The binder covers a surface formed by two helical stretches and their neighboring loops on a putative bacterial PIN-family toxin from a toxin-antitoxin system. The binder is a nanobody, numbered sequentially along its chain, with binding loops CDR1 to CDR3.

Target sequence: MKVIIDTNVLLSAAWKDKTPEEVVLWILSQDDWEWVVSEDILTEYREVIHREKFGLDSEILDRWETIIRELTTLIDINIDIEFPRDKRDAKFLACALISQADYFITGDKDFSEAKKIINTTVISVSAFKNLVIQK

Starting nanobody: EVQLVESGGGLVQAGGSLRLSCAASGRTFSELIFGWFRQAPGKERTFVARITAKKSIAYYADSVKGRFTISRDNAKNTVYLQMNSLKPEDTAIYYCAAIRIDLERGVSFYWGQGTQVTVSS

In silico complex, binder last:
Amino acid sequence: MKVIIDTNVLLSAAWKDKTPEEVVLWILSQDDWEWVVSEDILTEYREVIHREKFGLDSEILDRWETIIRELTTLIDINIDIEFPRDKRDAKFLACALISQADYFITGDKDFSEAKKIINTTVISVSAFKNLVIQK
Amino acid sequence: EVQLVESGGGLVQAGGSLRLSCAASGRTFSELIFGWFRQAPGKERTFVARITAKKSIAYYADSVKGRFTISRDNAKNTVYLQMNSLKPEDTAIYYCAAIRIDLERGVSFYWGQGTQVTVSS
């Protein structure tokens, strides 16, 4: 199983929000699940968790920096595919297409146009917990 | 609380083979994820291989697929990296890592000190 995680879900997990942290740690603990990233996604992750306004403790930053660098699977995105209606999320949708990810865990977003191209299940953090973890 | 000691590094000609070992001490070896990582001079440390705790599922970087095999022996508390068809690009310090994932304690990393692998052309 391959999972893409939106940057705001990672940030919520790093803040120790209960459900986002539980979901991310569950994925990391599963033998047959991969957290997939691209270089662009990894760059965004690193930029966002280090933003001064979030005030993450240095020990928490070191832990999550190590997690995203060492426990993710890097996917090479060498195809120029555009998502005109979803430009902010284009890097995640491109990664989903190329990796054939099973899930993209994000907030309440509508990707009806991108879903014509990708086979990835776009799912909220709470829905993933209730339908995938707890099943 | 987990200590890791790598061995088996050395100098080898291109096309040759080496087997790295990682001896782990401490409790709960069977509950840990293990990985091999490598760092070439002036570069960041990069993923090579990972083996999961329960089902012993192996994952590999694309650059080593088909040439390297990770394995674990829970009875001997040892992780192995069999490296075949070695290339000069494989030259690096190889690190063993143990990863503990706990829903209450989060993620813990334990690193060995590394073993040098040098592949000559």

All structures and binding effects here are computed, and would need confirming by experiment. Each variant is compared with the parent sequence, the best design so far. Mutated residues belong to the binder, and the residues they touch belong to the target.

Problem: Rate proline in place of Ala53, a CDR2 residue that grazes Asp31, as a modification to binding.

Solution: Beneficial, the prediction says, and this becomes the parent sequence. Proline also only grazes Asp31, but the binder's Lys54 now packs against that residue. The ring may stiffen the loop in a useful shape.

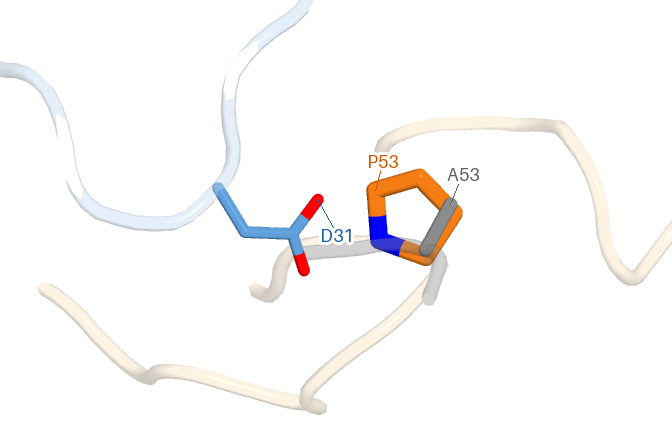
Proline in place of Ala53 beside Asp31, with the old side chain gray, the new one orange and target residues blue. The close-ups each come from a single predicted structure, whose polar contacts are dashed; the discussion ignores those that don't recur across predictions.

Problem: Does affinity rise or fall with asparagine in place of Thr52 and aspartate in place of Ile57? In CDR2, Thr52 hydrogen-bonds to Asp31, and Ile57 lies against Asp31 and Asp32.

Solution: Predicted affinity falls sharply, and no reliable bound arrangement emerges. A negative charge beside two aspartates is a plausible cause, though the mutations are not separated here.

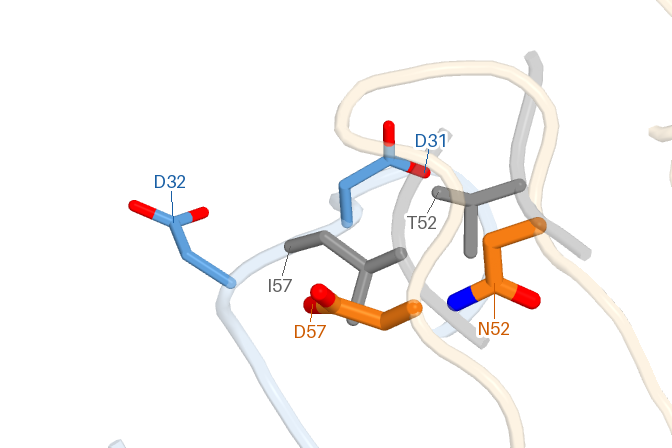
Asparagine in place of Thr52 and aspartate in place of Ile57, near Asp31 and Asp32.

Problem: Tighter or looser with lysine in place of Arg50? This CDR2 arginine hydrogen-bonds to the Glu70 backbone and rests against Leu71.

Solution: Looser, as modelled. Lysine loses the hydrogen bond and only brushes Leu71, while the binder's Lys54 stops packing on Asp31. Positive charge alone seems insufficient without arginine's reach and broad, flat tip.

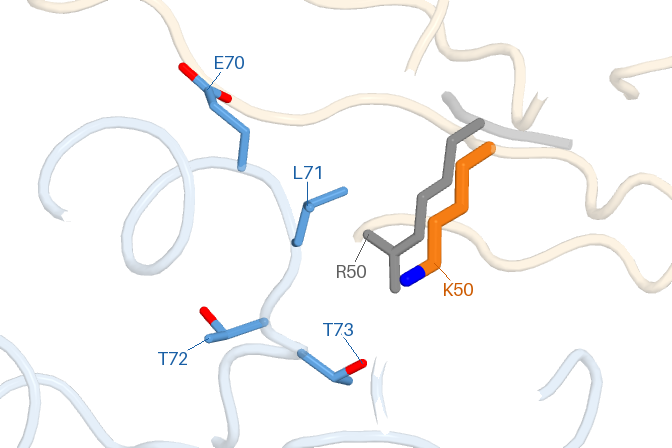
Lysine in place of Arg50, with target residues Glu70 to Thr73.

Problem: Estimate whether serine in place of Arg50, at the same Glu70 and Leu71 contact, improves, impairs or maintains binding.

Solution: It likely impairs binding severely, leaving the model unable to place the nanobody with confidence. Serine is probably too short to reach either partner.

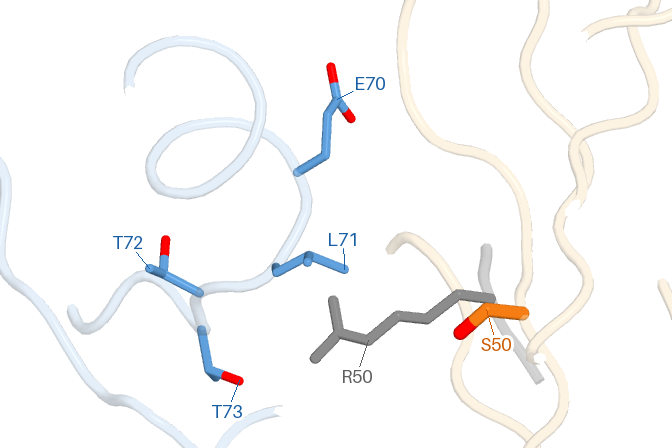
Serine in place of Arg50, with target residues Glu70 to Thr73.

Problem: Rate tryptophan in place of Arg50, again facing Glu70 and Leu71.

Solution: Very harmful, by prediction, with no dependable complex. A rigid, uncharged ring system presumably cannot copy the way arginine extends to the target's backbone.

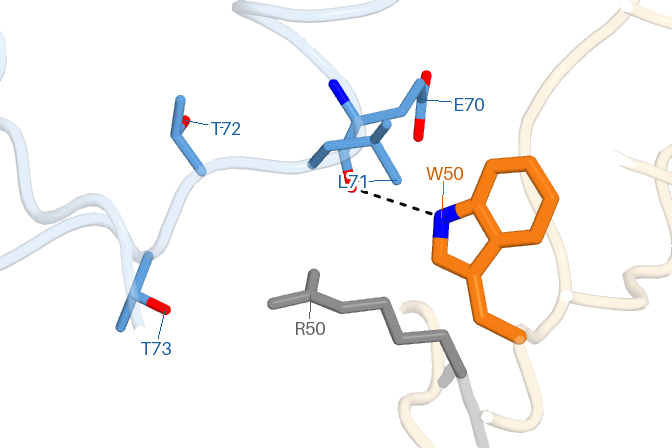
Tryptophan in place of Arg50, with target residues Glu70 to Thr73.

Problem: Is affinity gained or lost with leucine in place of Lys55 and tyrosine in place of Arg100? Lys55 in CDR2 meets Asp31 and forms a salt bridge with Asp32, while Arg100 in CDR3 has no lasting contact.

Solution: Neither, by computation. Leucine keeps the backbone hydrogen bond to Asp31 and packs against both aspartates, perhaps offsetting the lost salt bridge. Tyrosine finds no steady partner.

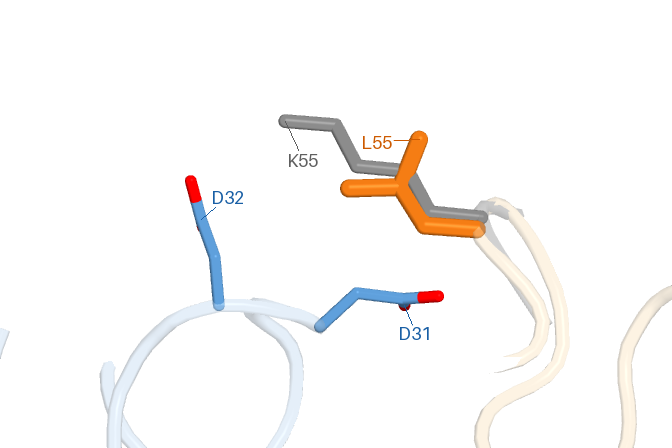
Leucine in place of Lys55, beside Asp31 and Asp32.

Problem: Tighter or looser with leucine in place of Ile57, which lies against Asp31 and Asp32?

Solution: Neither, really, in the prediction. Leucine covers the same pair, suggesting that either nonpolar shape serves. A salt bridge appears between the binder's Glu44 and the target's Arg46, without evident benefit.

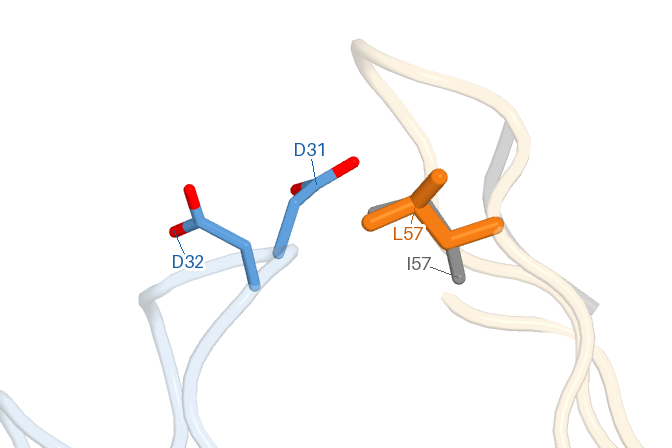
Leucine in place of Ile57, beside Asp31 and Asp32.

Problem: Estimate the effect of glutamate in place of Ile57, against those same aspartates.

Solution: It is expected to impair binding greatly, and no convincing complex forms. Repulsion from Asp31 and Asp32 is the likely reason, which also fits the earlier variant with aspartate here.

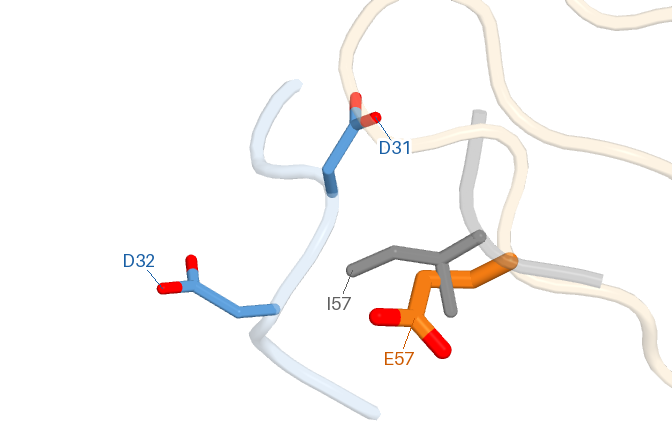
Glutamate in place of Ile57, near Asp31 and Asp32.

Problem: Rate valine in place of Ile101 together with methionine in place of Leu103. In CDR3, Ile101 touches Leu28 and Ser29, and Leu103 touches Leu25.

Solution: Beneficial, as computed, and both mutations enter the parent sequence. Valine keeps its predecessor's partners and adds Leu25, while methionine reaches Glu22 as well as Leu25. The binder's Glu44 also pairs with the target's Arg46. A compact side chain near a long, flexible one may fit this helix better, but neither can be credited alone.

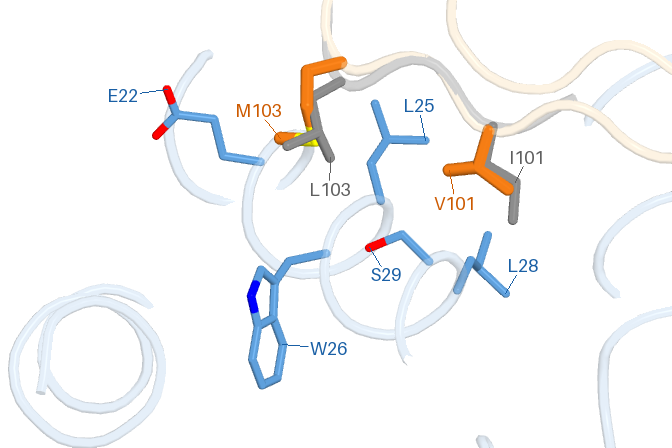
Valine in place of Ile101 and methionine in place of Leu103, with Glu22, Leu25, Trp26, Leu28 and Ser29.

Problem: Does the binder gain or lose affinity with glutamate in place of Gly106, a CDR3 residue that skims Leu25?

Solution: It is predicted to lose a great deal, and its placement becomes uncertain. There may be no room for a charged side chain beside Leu25, or the loop may need glycine's backbone freedom.

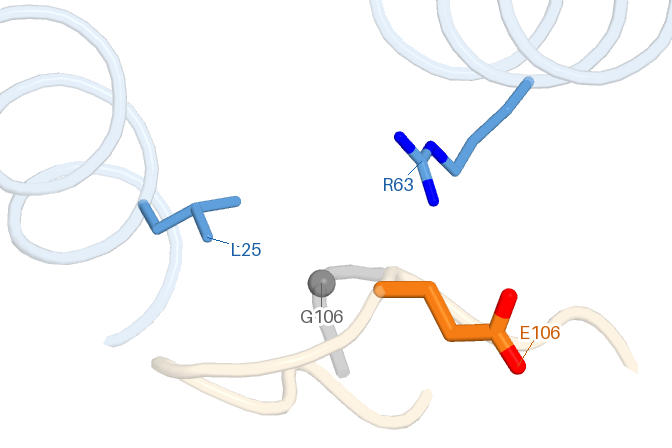
Glutamate in place of Gly106, near Leu25 and Arg63.

Problem: Tighter or looser with phenylalanine in place of Ile99, which sits against Leu71 from CDR3?

Solution: Tighter, in the model, and this mutation is carried forward. The ring spans Glu70 and Leu71. The binder's Trp111 now meets Glu70, and its Phe109 trades Leu71 for Arg63. Broader aromatic packing probably outweighs the loss of the salt bridge from the binder's Glu44.

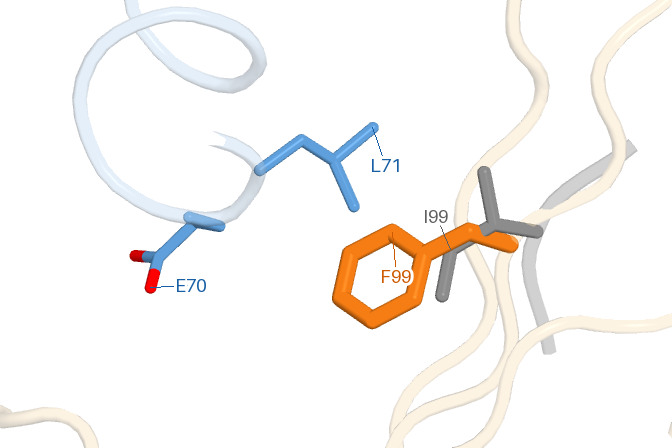
Phenylalanine in place of Ile99, with Glu70 and Leu71.

Problem: Estimate what lysine in place of Pro53, which lightly touches Asp31, does to binding.

Solution: The model says it impairs binding. New hydrogen bonds reach the Ser29 backbone and Asp31, but the binder's Lys54 and Ile57 both lose their packing on Asp31. The loop shape that proline supports may matter more than added bonds.

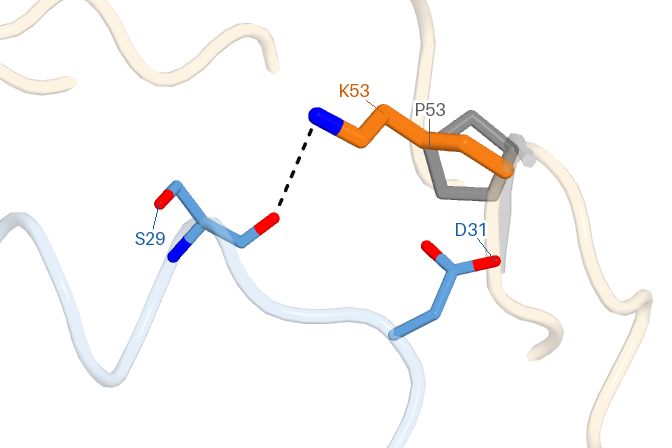
Lysine in place of Pro53, with Ser29 and Asp31.

Problem: Rate lysine in place of Thr52, which packs against Asp31 and hydrogen-bonds to it.

Solution: Neutral, most likely. Lysine retains the packing and bonds instead to the backbones of Gln30 and Trp33, apparently an even exchange.

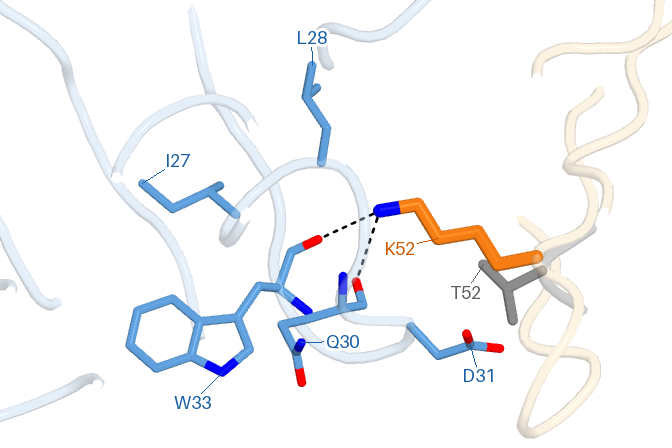
Lysine in place of Thr52, with Ile27, Leu28, Gln30, Asp31 and Trp33.

Problem: Does leucine in place of Lys55, this time alone, gain or lose affinity? The lysine contacts Asp31 and pairs with Asp32.

Solution: No real gain or loss is predicted. Again the backbone bond to Asp31 survives and leucine lies against both aspartates, so the salt bridge looks dispensable.

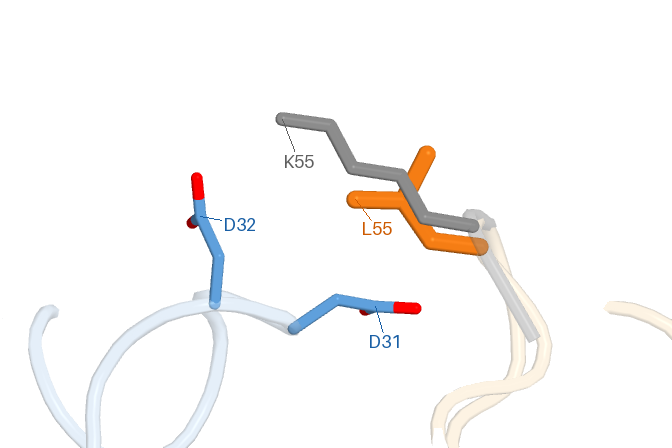
Leucine in place of Lys55, with Asp31 and Asp32.

Problem: Tighter or looser with leucine in place of Val101 and threonine in place of Arg105? In CDR3, the valine rests on Leu28 and Ser29, and the arginine just reaches Arg63.

Solution: Much looser, by prediction. Both new residues keep those contacts. The binder's Phe109 loses Arg63, while its framework residues Glu44 and Arg45 gain salt bridges. These shifts do not explain so large a drop, and either mutation could be responsible.

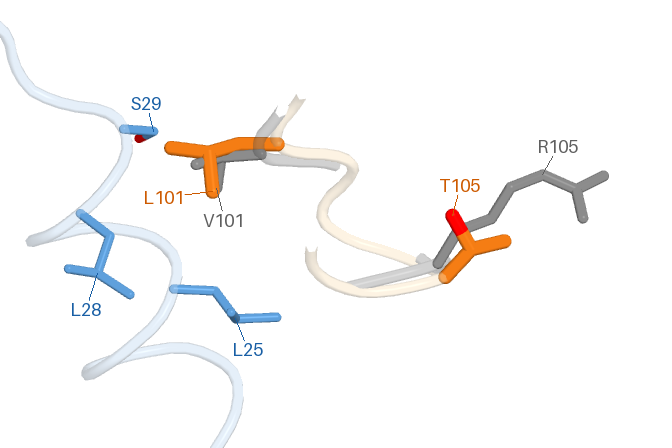
Leucine in place of Val101 and threonine in place of Arg105, with Leu25, Leu28 and Ser29.

Problem: Estimate the effect of aspartate in place of Phe99 with tryptophan in place of Val107. In CDR3, Phe99 covers Glu70 and Leu71, and Val107 touches Ile67.

Solution: Modelled binding is heavily impaired, with no trustworthy arrangement of the two proteins. Aspartate would bring negative charge to Glu70 and remove nonpolar packing, while tryptophan may crowd Ile67. Their shares of the loss are unknown.

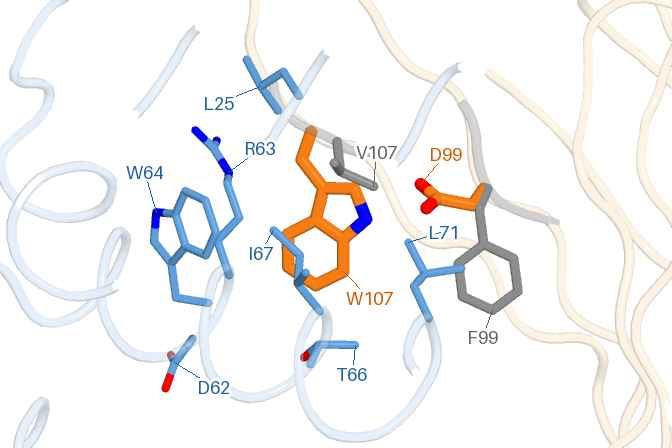
Aspartate in place of Phe99 and tryptophan in place of Val107, laid onto the earlier design's pose near Ile67 and Leu71.

Problem: Rate asparagine in place of Pro53 with leucine in place of Tyr59. In CDR2, Pro53 grazes Asp31, while Tyr59 hydrogen-bonds to the Asp31 backbone and packs against Glu34.

Solution: Harmful, the computation suggests. Asparagine still grazes Asp31, but leucine cannot make tyrosine's hydrogen bond and only brushes Glu34 and Thr73. The lost bond, a more flexible loop, or both could be the cause.

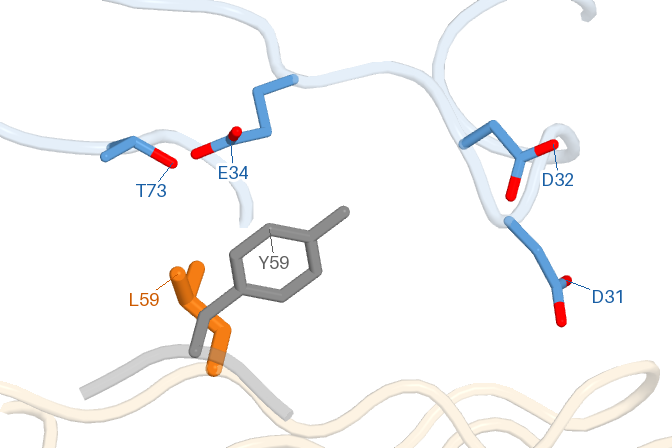
Leucine in place of Tyr59, with Asp31, Asp32, Glu34 and Thr73.

The best design overall carries proline in place of Ala53, phenylalanine in place of Ile99, valine in place of Ile101 and methionine in place of Leu103. It is predicted to bind far better than the starting nanobody, with moderate confidence in the modelled interface.

Final sequence: EVQLVESGGGLVQAGGSLRLSCAASGRTFSELIFGWFRQAPGKERTFVARITPKKSIAYYADSVKGRFTISRDNAKNTVYLQMNSLKPEDTAIYYCAAFRVDMERGVSFYWGQGTQVTVSS

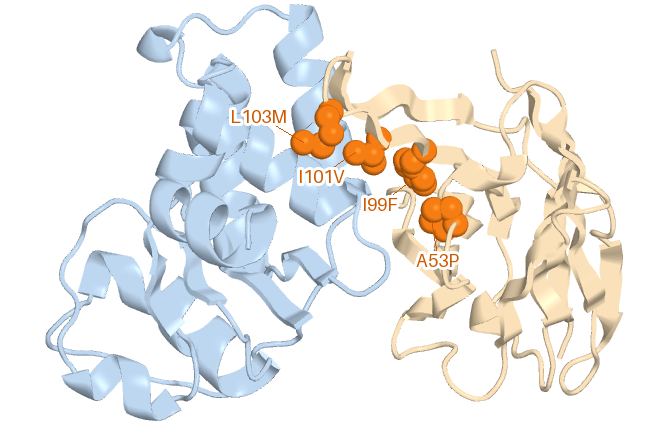
The final complex, with the target pale blue, the binder pale orange and side chains that differ from the start as orange spheres.

Against the target's Asp31 loop, the predictions favor a CDR2 with proline at 53, a nonpolar side chain at 57 and tyrosine retained at 59. Position 52 accepts threonine or lysine, and 55 accepts lysine or leucine. Arg50, which bonds to the target's Thr73 in the final model, outperforms every replacement tried.

Across the target's helices, they favor nonpolar CDR3 packing: an aromatic ring at 99 over Glu70 and Leu71, valine at 101 paired with methionine at 103 along the stretch from Glu22 to Ser29, and the existing Val107 and Phe109 against Ile67. Glycine is best kept at 106. The predictions argue against acidic side chains at binder positions 57 and 106, and probably 99, and against adding polar contacts at the expense of close packing.